# Side-chain requirements of a nanobody directed at ORF-27 peptide

The target is ORF-27 peptide from Alphabaculovirus, or possibly one domain of it: MISLNQIIKIVITKSNLHGIHNVKLIDEKNDKIDDFYQAVLIVPPGIGKVFYQGLHVTGRVLRIEGTNVDLIYQKE

The starting binder is a nanobody (VHH): EVQLVESGGGLVQPGRSLTLSCAASGFIVRKRYMGWYRQAPGKQRELVAAIYVEETMYADSVKGRFTISRDNAKNSIYLQMNSLRPEDTALYYCAAKKTFGNDFYWGQGTQVTVSS

Predicted starting complex, target first:
């Protein structure tokens, strides 16, 4: 179970030019991808990092609606 | 039916200001990732400013000059553009992320031309 403002490990599944990427949540306790959620990662401009498929980063939960989760990029 | 209608573009001299407006229907702007994107001739569309929940985001090139805001009563977002430069010349689009998936609704665009 995830909560608002929680910091979560994620993996990029599809990068997009508009700055919101498709991701999957990673359960850190077992290193498994959590297929229950449909998630996106919002990346503010000017971060200076290239976001590509397979990249592992962290995000902070901004919104949970059913199985849909929006996160914002969190620097590690 | 979702619609986004931009207005407020025009031809202005460098150093002047413009306010862009985007009126939304079919969803509540307060609950949605919304942003202003721009596309100059021969270039790719780029994020200018976005607002989501309590977060605002700006491209480095516009920080300190542009301000995004939201008026929930009018179901609209705005872009206040101060100290305009020729390089701000572009077609400006209002965008809203769809609730599911990672697609966007886009407006038709409003042209901003900054010419000395």

The site combines target strands with neighbouring loops. Target I20, V40, I42, L62 and I72 supply nonpolar strand surface, alongside charged R60, R63, E65 and D70, while the target's loops contribute H18, P44 and P45. The nanobody meets this surface with its three complementarity-determining regions (CDRs) and part of its framework.

Nothing here is measured in a laboratory: every structure is predicted, and every effect is judged by computation. Each candidate is made from, and compared with, the best design so far, called the template. Numbering is sequential along each chain and follows no antibody scheme. Residues belong to the binder unless assigned to the target.

## CDR3 and CDR1 around target I20

The first candidate carries F104→N, which replaces a CDR3 phenylalanine resting against target H18 and I20. The result is that predicted binding deteriorates sharply. No reliable arrangement of the complex emerges, so new contacts cannot be assigned. A small polar amide is probably a poor substitute for the ring as cover for the target isoleucine.

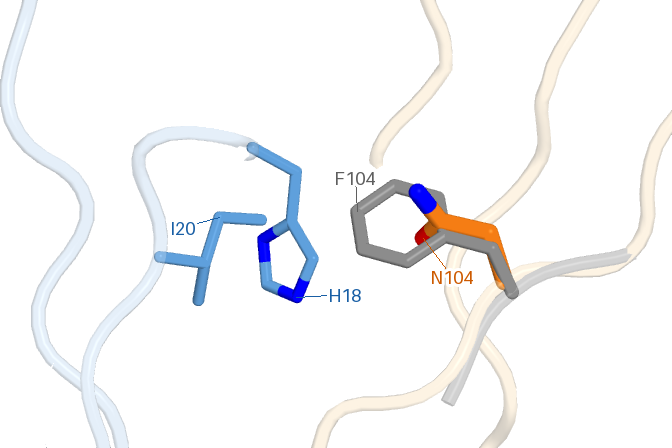
F104→N laid onto the template's pose, with the old side chain in gray, the new one in orange and target H18 and I20 in blue. The close-ups each come from a single predicted structure, whose polar contacts are dashed; only those that persist from model to model count as bonds in the text.

Y33→N alters a CDR1 tyrosine that lies against target I20 and I42. The mutation is notable because it severely impairs modelled binding. The nanobody can no longer be placed with confidence, plausibly because asparagine lacks the reach and nonpolar area to cover these isoleucines.

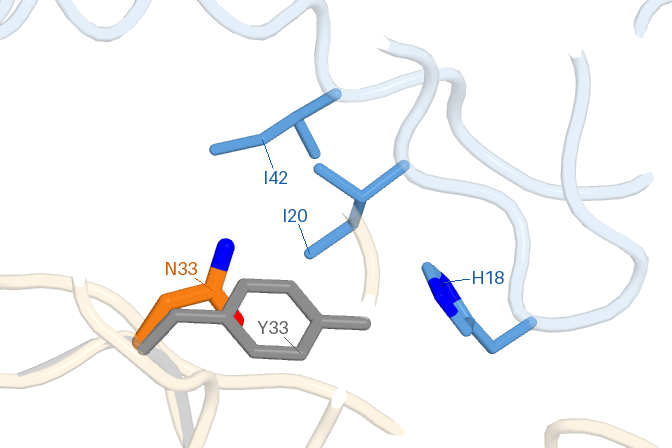
Y33→N superimposed on the template's pose, near target H18, I20 and I42.

## CDR2 against the strands and the proline loop

Y52→L changes a CDR2 tyrosine that contacts target I42, L62, R63 and D70 and forms a hydrogen bond with that aspartate. In the modelled complex, the variant binds about as favorably as the template, which is retained. Leucine still meets target I42 and L62, although binder K97 loses contact with target I20. The tyrosine's hydrogen bond thus appears dispensable when nonpolar packing remains.

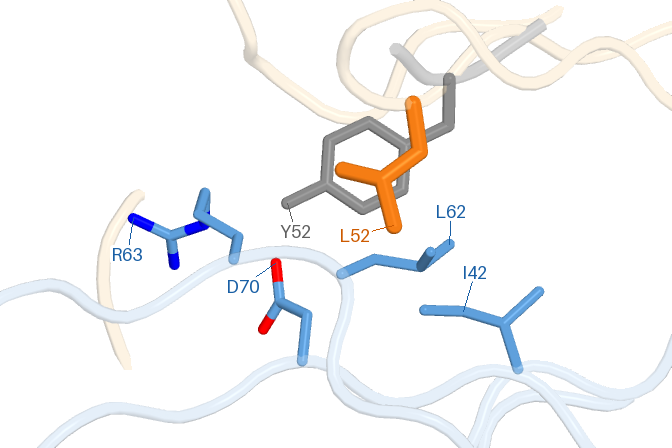
Y52→L among target I42, L62, R63 and D70.

A59→Y enlarges a CDR2 alanine that only grazes target P45. The variant's predicted affinity is lower than the template's. Its placement is uncertain, but there may be too little room for a tyrosine beside this target loop.

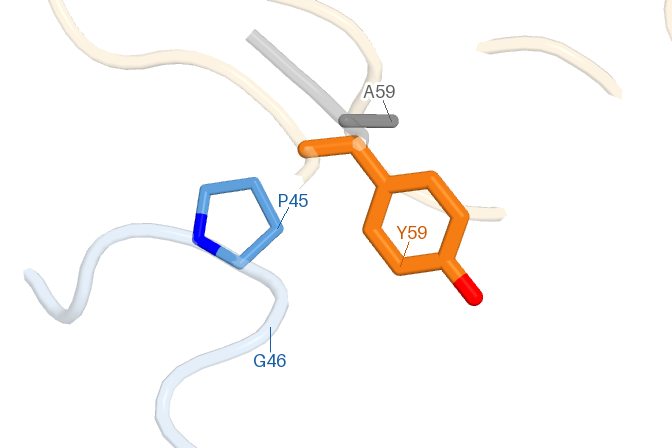
A59→Y beside target P45 and G46.

Y52→W puts a larger ring system where tyrosine meets target I42, L62, R63 and D70. The finding is that computed binding deteriorates. No dependable geometry is obtained. Since leucine is tolerated, the bulk or shape of tryptophan is a likelier cause than the missing hydroxyl.

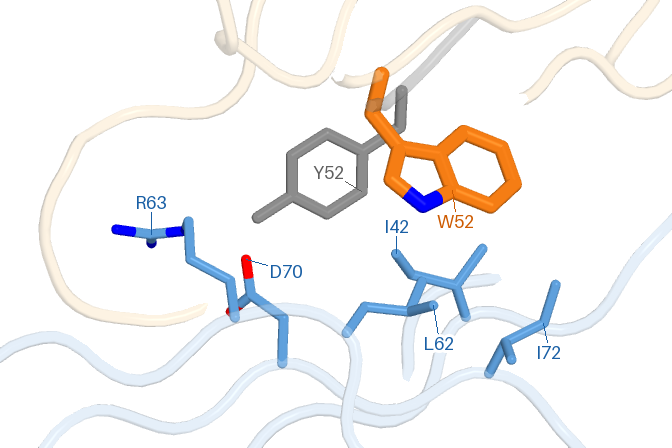
Y52→W with target I42, L62, R63, D70 and I72.

## The charged surface and the CDR3 loop

T99→N replaces a CDR3 threonine that makes only glancing contact with target R63 and E65. It is of interest because it leaves predicted binding about level, and it is not adopted. Asparagine hydrogen-bonds to target R63, including through the backbone. Such bonds may do little more than replace those otherwise made with water.

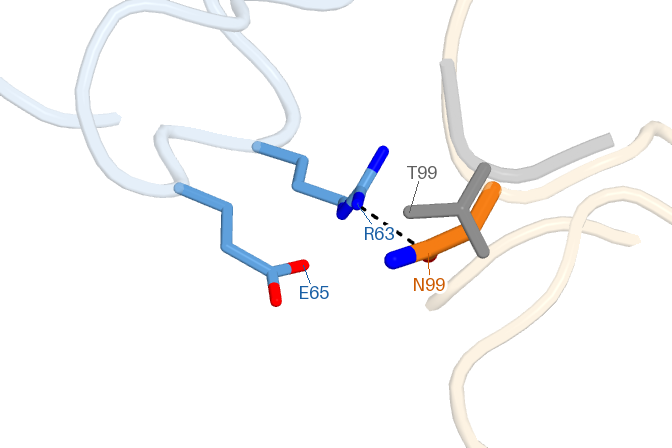
T99→N next to target R63 and E65.

E55→M removes a CDR2 glutamate that forms a salt bridge with target R60 and leans on target L62 and I72. In simulation, the variant binds about as well as the template, so glutamate stays. Methionine keeps only the contact with target I72. Elsewhere, binder Y52 gains a hydrogen bond to target R63, and binder K97 comes close to that like-charged arginine. Either the salt bridge contributes little, or these changes offset one another.

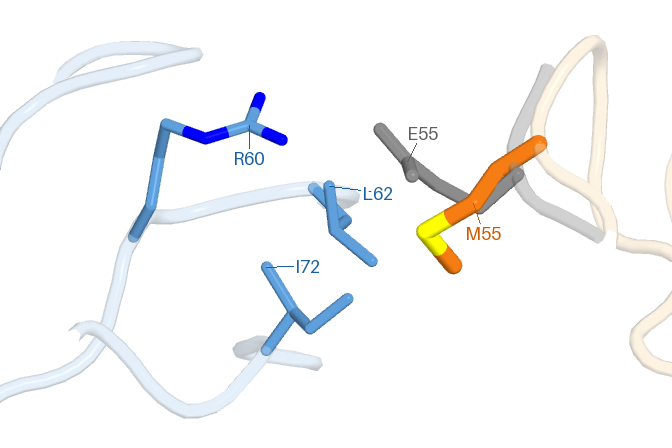
E55→M facing target R60, L62 and I72.

F104→Y adds a hydroxyl to the ring that rests on target H18 and I20. Compared with the template, the variant is expected to have lower affinity. The prediction does not settle on a trustworthy complex. Together with the asparagine result, this suggests that the position accommodates polar groups poorly, although the added length could also matter.

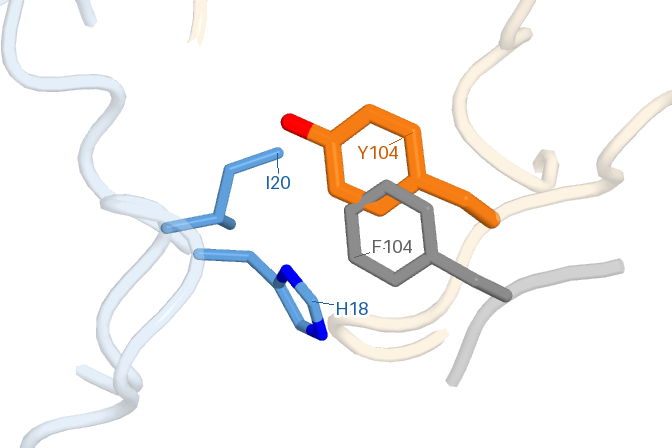
F104→Y beside target H18 and I20.

T99→H substitutes histidine for the threonine at the fringe of target R63 and E65. The upshot is that predicted binding holds steady, and the template is unchanged. Histidine makes a backbone hydrogen bond to target R63, and both touches and hydrogen-bonds to target E65. Binder Y52 trades packing against target R63 for a hydrogen bond, while binder K97 approaches the same arginine. Extra polar contacts from a largely neutral residue seem insufficient here.

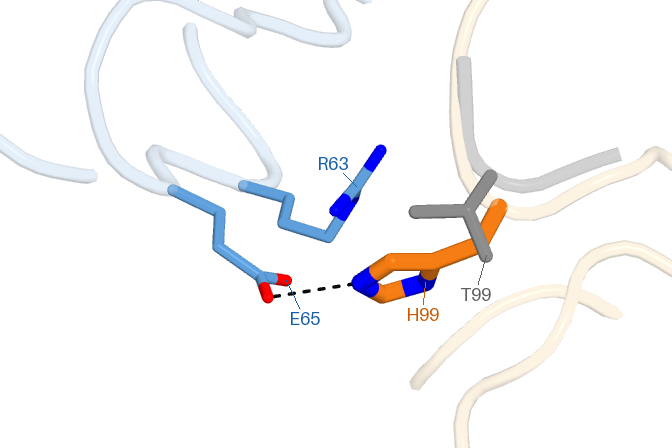
T99→H near target R63 and E65.

T99→R places a long, positively charged side chain where threonine skims target R63 and E65. The mutation is notable because it improves predicted binding, and this candidate becomes the template. Arginine makes a backbone hydrogen bond to target R63 and a salt bridge with target E65, against which binder F100 now also packs. Asparagine and histidine form the backbone bond without benefit, so charge pairing is the likely source of the gain.

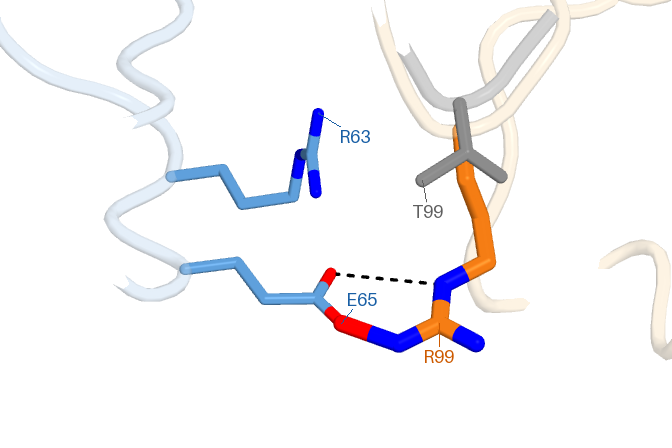
T99→R with target R63 and E65.

D103→L, made with R99 in place, changes a CDR3 aspartate that has no persistent contact with the target. In the computed complex, the variant binds less favorably than the template. Leucine finds no stable partner on the target either, and framework Y37 loses its hydrogen bond to the backbone of target H18. The aspartate may help indirectly, by supporting the conformation of CDR3.

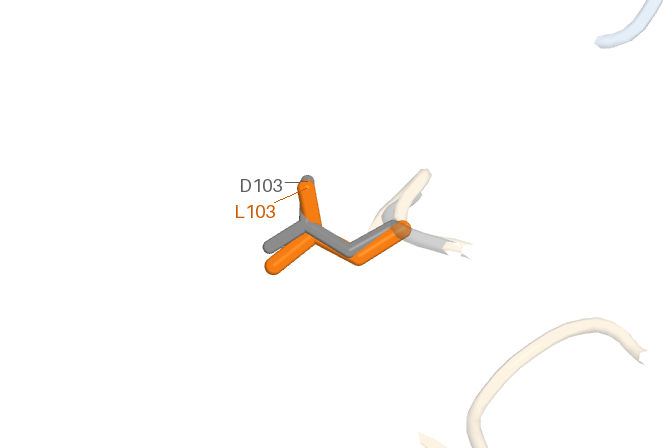
D103→L, with no target residue close enough to be drawn.

## CDR1 and CDR2 around target I42

Y52→S shortens the tyrosine that, in this template, contacts target L62 and D70 and hydrogen-bonds to the latter. The variant's computed affinity falls far below the template's. No credible binding geometry is found. Serine offers a hydroxyl but little nonpolar surface, which supports the inference that packing is this position's main contribution.

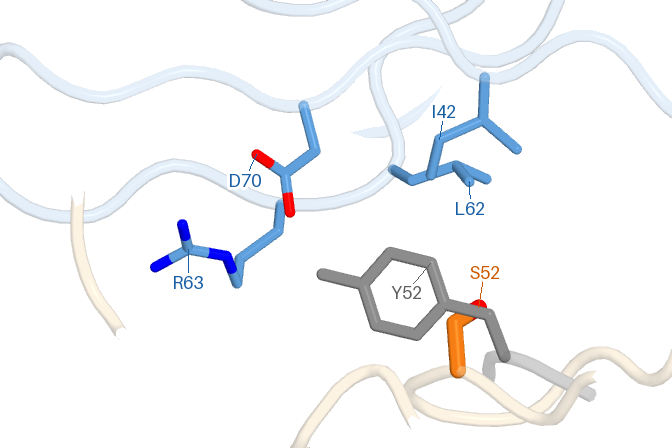
Y52→S among target I42, L62, R63 and D70.

Y33→E introduces an acid in place of the ring lying on target I20 and I42. The outcome is that modelled binding deteriorates greatly. The contacts are unresolved, but burying a carboxylate against isoleucines would cost hydration without providing a compensating charge.

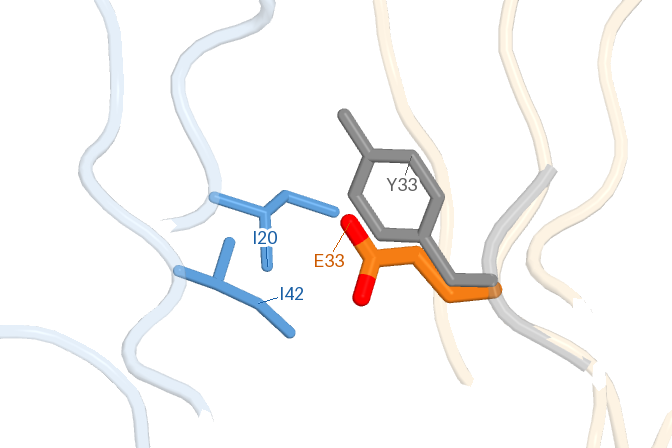
Y33→E overlaid on the template's pose, with target I20 and I42.

Y52→R exchanges the tyrosine against target L62 and D70 for a cation. It merits attention because it strongly impairs predicted binding. The complex is too uncertain to show whether arginine pairs with target D70. Repulsion from target R60 and R63, or a poor match to the nonpolar surface, could outweigh any such pairing.

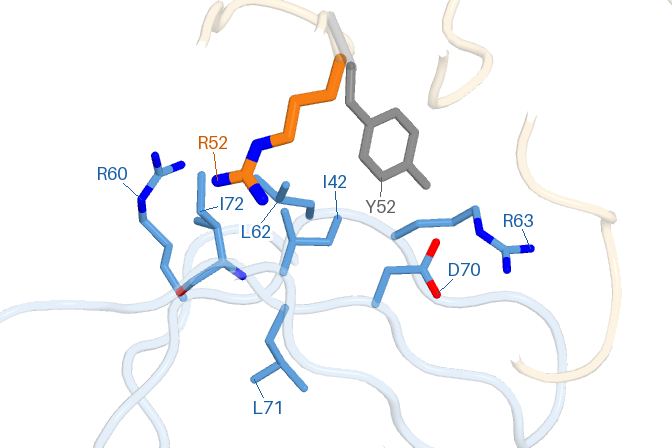
Y52→R laid onto the template's pose, with target residues including R60, L62, R63 and D70.

Y33→W enlarges the aromatic residue over target I20 and I42. In simulation, the variant binds far less favorably than the template. Again the nanobody has no well-defined placement. With asparagine, glutamate and tryptophan all disfavored, the position appears to depend on the size and shape of tyrosine, and aromatic character alone is not enough.

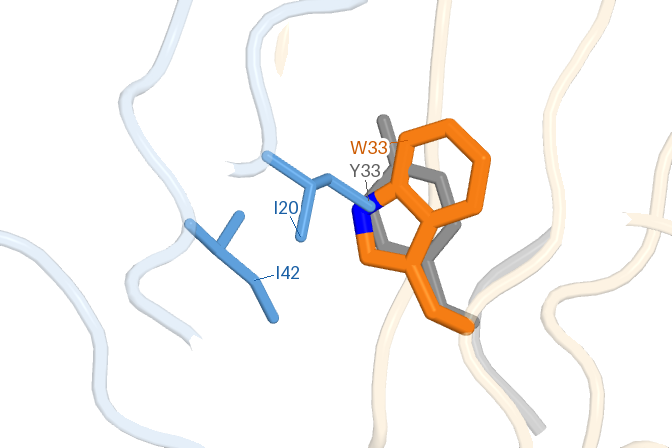
Y33→W beside target I20 and I42.

M57→W replaces a flexible CDR2 methionine that touches target I42 and P44. The variant's predicted affinity is much higher than the template's, and it becomes the new template, carrying both W57 and R99. Tryptophan lies against target P44, P45 and I72, and binder K97 gains packing against target D70. Meanwhile, binder Y33 leaves target I20, and binder Y52 loses its contact with target I42 and its hydrogen bond to target D70. Aromatic faces pair well with proline rings, which probably more than compensates for these losses.

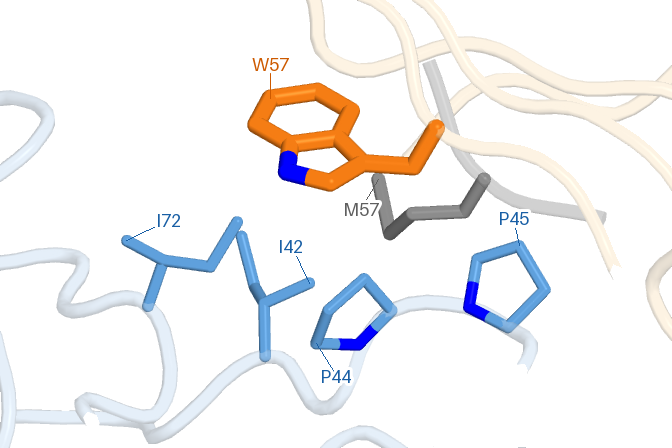
M57→W with target I42, P44, P45 and I72.

## The interface margins and the surface at target H18

V53→L lengthens a CDR2 valine that makes no sustained contact with the target. The result is that predicted binding deteriorates markedly. Leucine merely brushes target L62. Binder Y33, Y37 and Y52 gain packing against target I20, H18 and I42, respectively, but binder K97 loses both its packing and its salt bridge with target D70. The mutation may shift the nanobody away from the seating it adopts with W57.

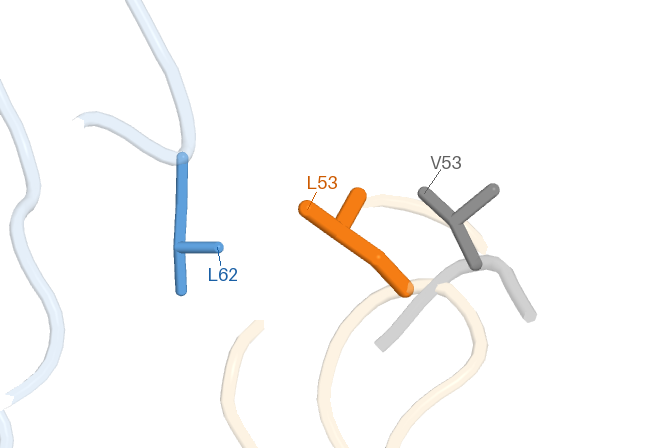
V53→L near target L62.

K31→S removes the charge from a CDR1 position with no lasting target contact. It is informative because it hardly moves computed binding, and lysine is kept. Serine likewise does not engage the target, although framework L47 gains contact with target P44. This side chain seems to matter little to the interface.

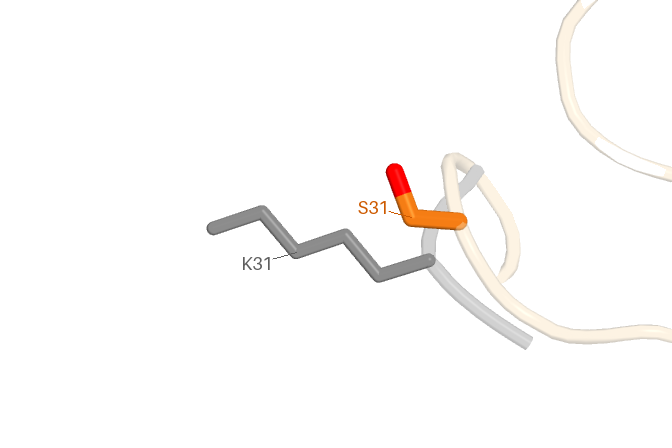
K31→S, with no target residue within drawing distance.

F104→L substitutes a branched aliphatic side chain for the ring against target H18 and I20. In the modelled complex, the variant binds more favorably than the template and replaces it. Leucine touches the same target residues, so the contacts alone do not explain the gain. Given the asparagine and tyrosine results, a compact, wholly nonpolar side chain may simply fit best.

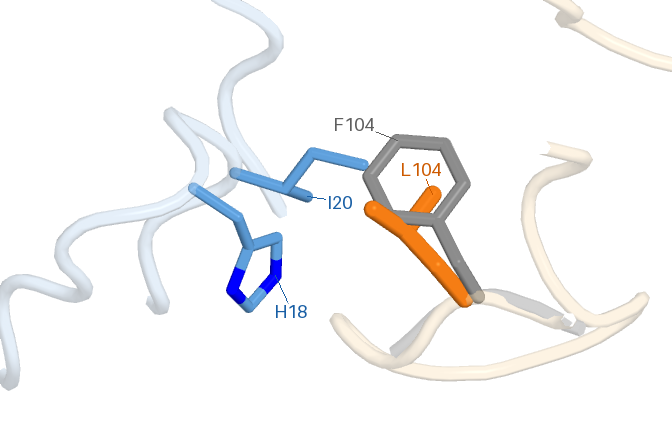
F104→L beside target H18 and I20.

## What the target asks of a binder

The best design overall is M57→W/T99→R/F104→L, which has a confidently modelled interface and is predicted to bind far better than the starting nanobody. Its sequence is: EVQLVESGGGLVQPGRSLTLSCAASGFIVRKRYMGWYRQAPGKQRELVAAIYVEETWYADSVKGRFTISRDNAKNSIYLQMNSLRPEDTALYYCAAKKRFGNDLYWGQGTQVTVSS

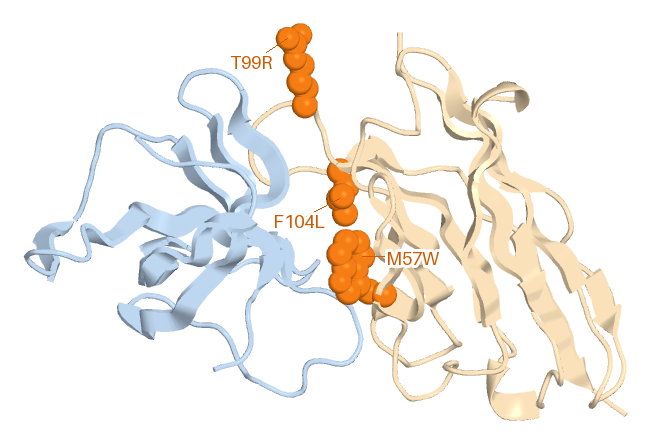
The whole final complex, with the target in pale blue, the binder in pale orange and the side chains that differ from the start as orange spheres.

The predictions favor a broad aromatic side chain at binder position 57, covering target P44, P45 and I72. They also favor arginine at 99 to pair with target E65, and a compact hydrophobic residue at 104 against target H18 and I20. Position 33 is best left as tyrosine over target I42, while position 52, against target L62, suits moderate nonpolar bulk: tyrosine or, at least in the starting design, leucine.

Around these positions, the preferred model retains the bond from binder Y37 to the backbone of target H18 and the salt bridge from binder K97 to target D70, though neither is tested directly. The charges of binder K31 and E55 appear less important.

The predictions argue against small polar or charged residues at binder 33 and 52, tryptophan at either, polar groups at 104 and a bulky ring at 59. They also favor keeping binder V53 and D103, which lack steady target contacts of their own but may hold the contacting loops in position.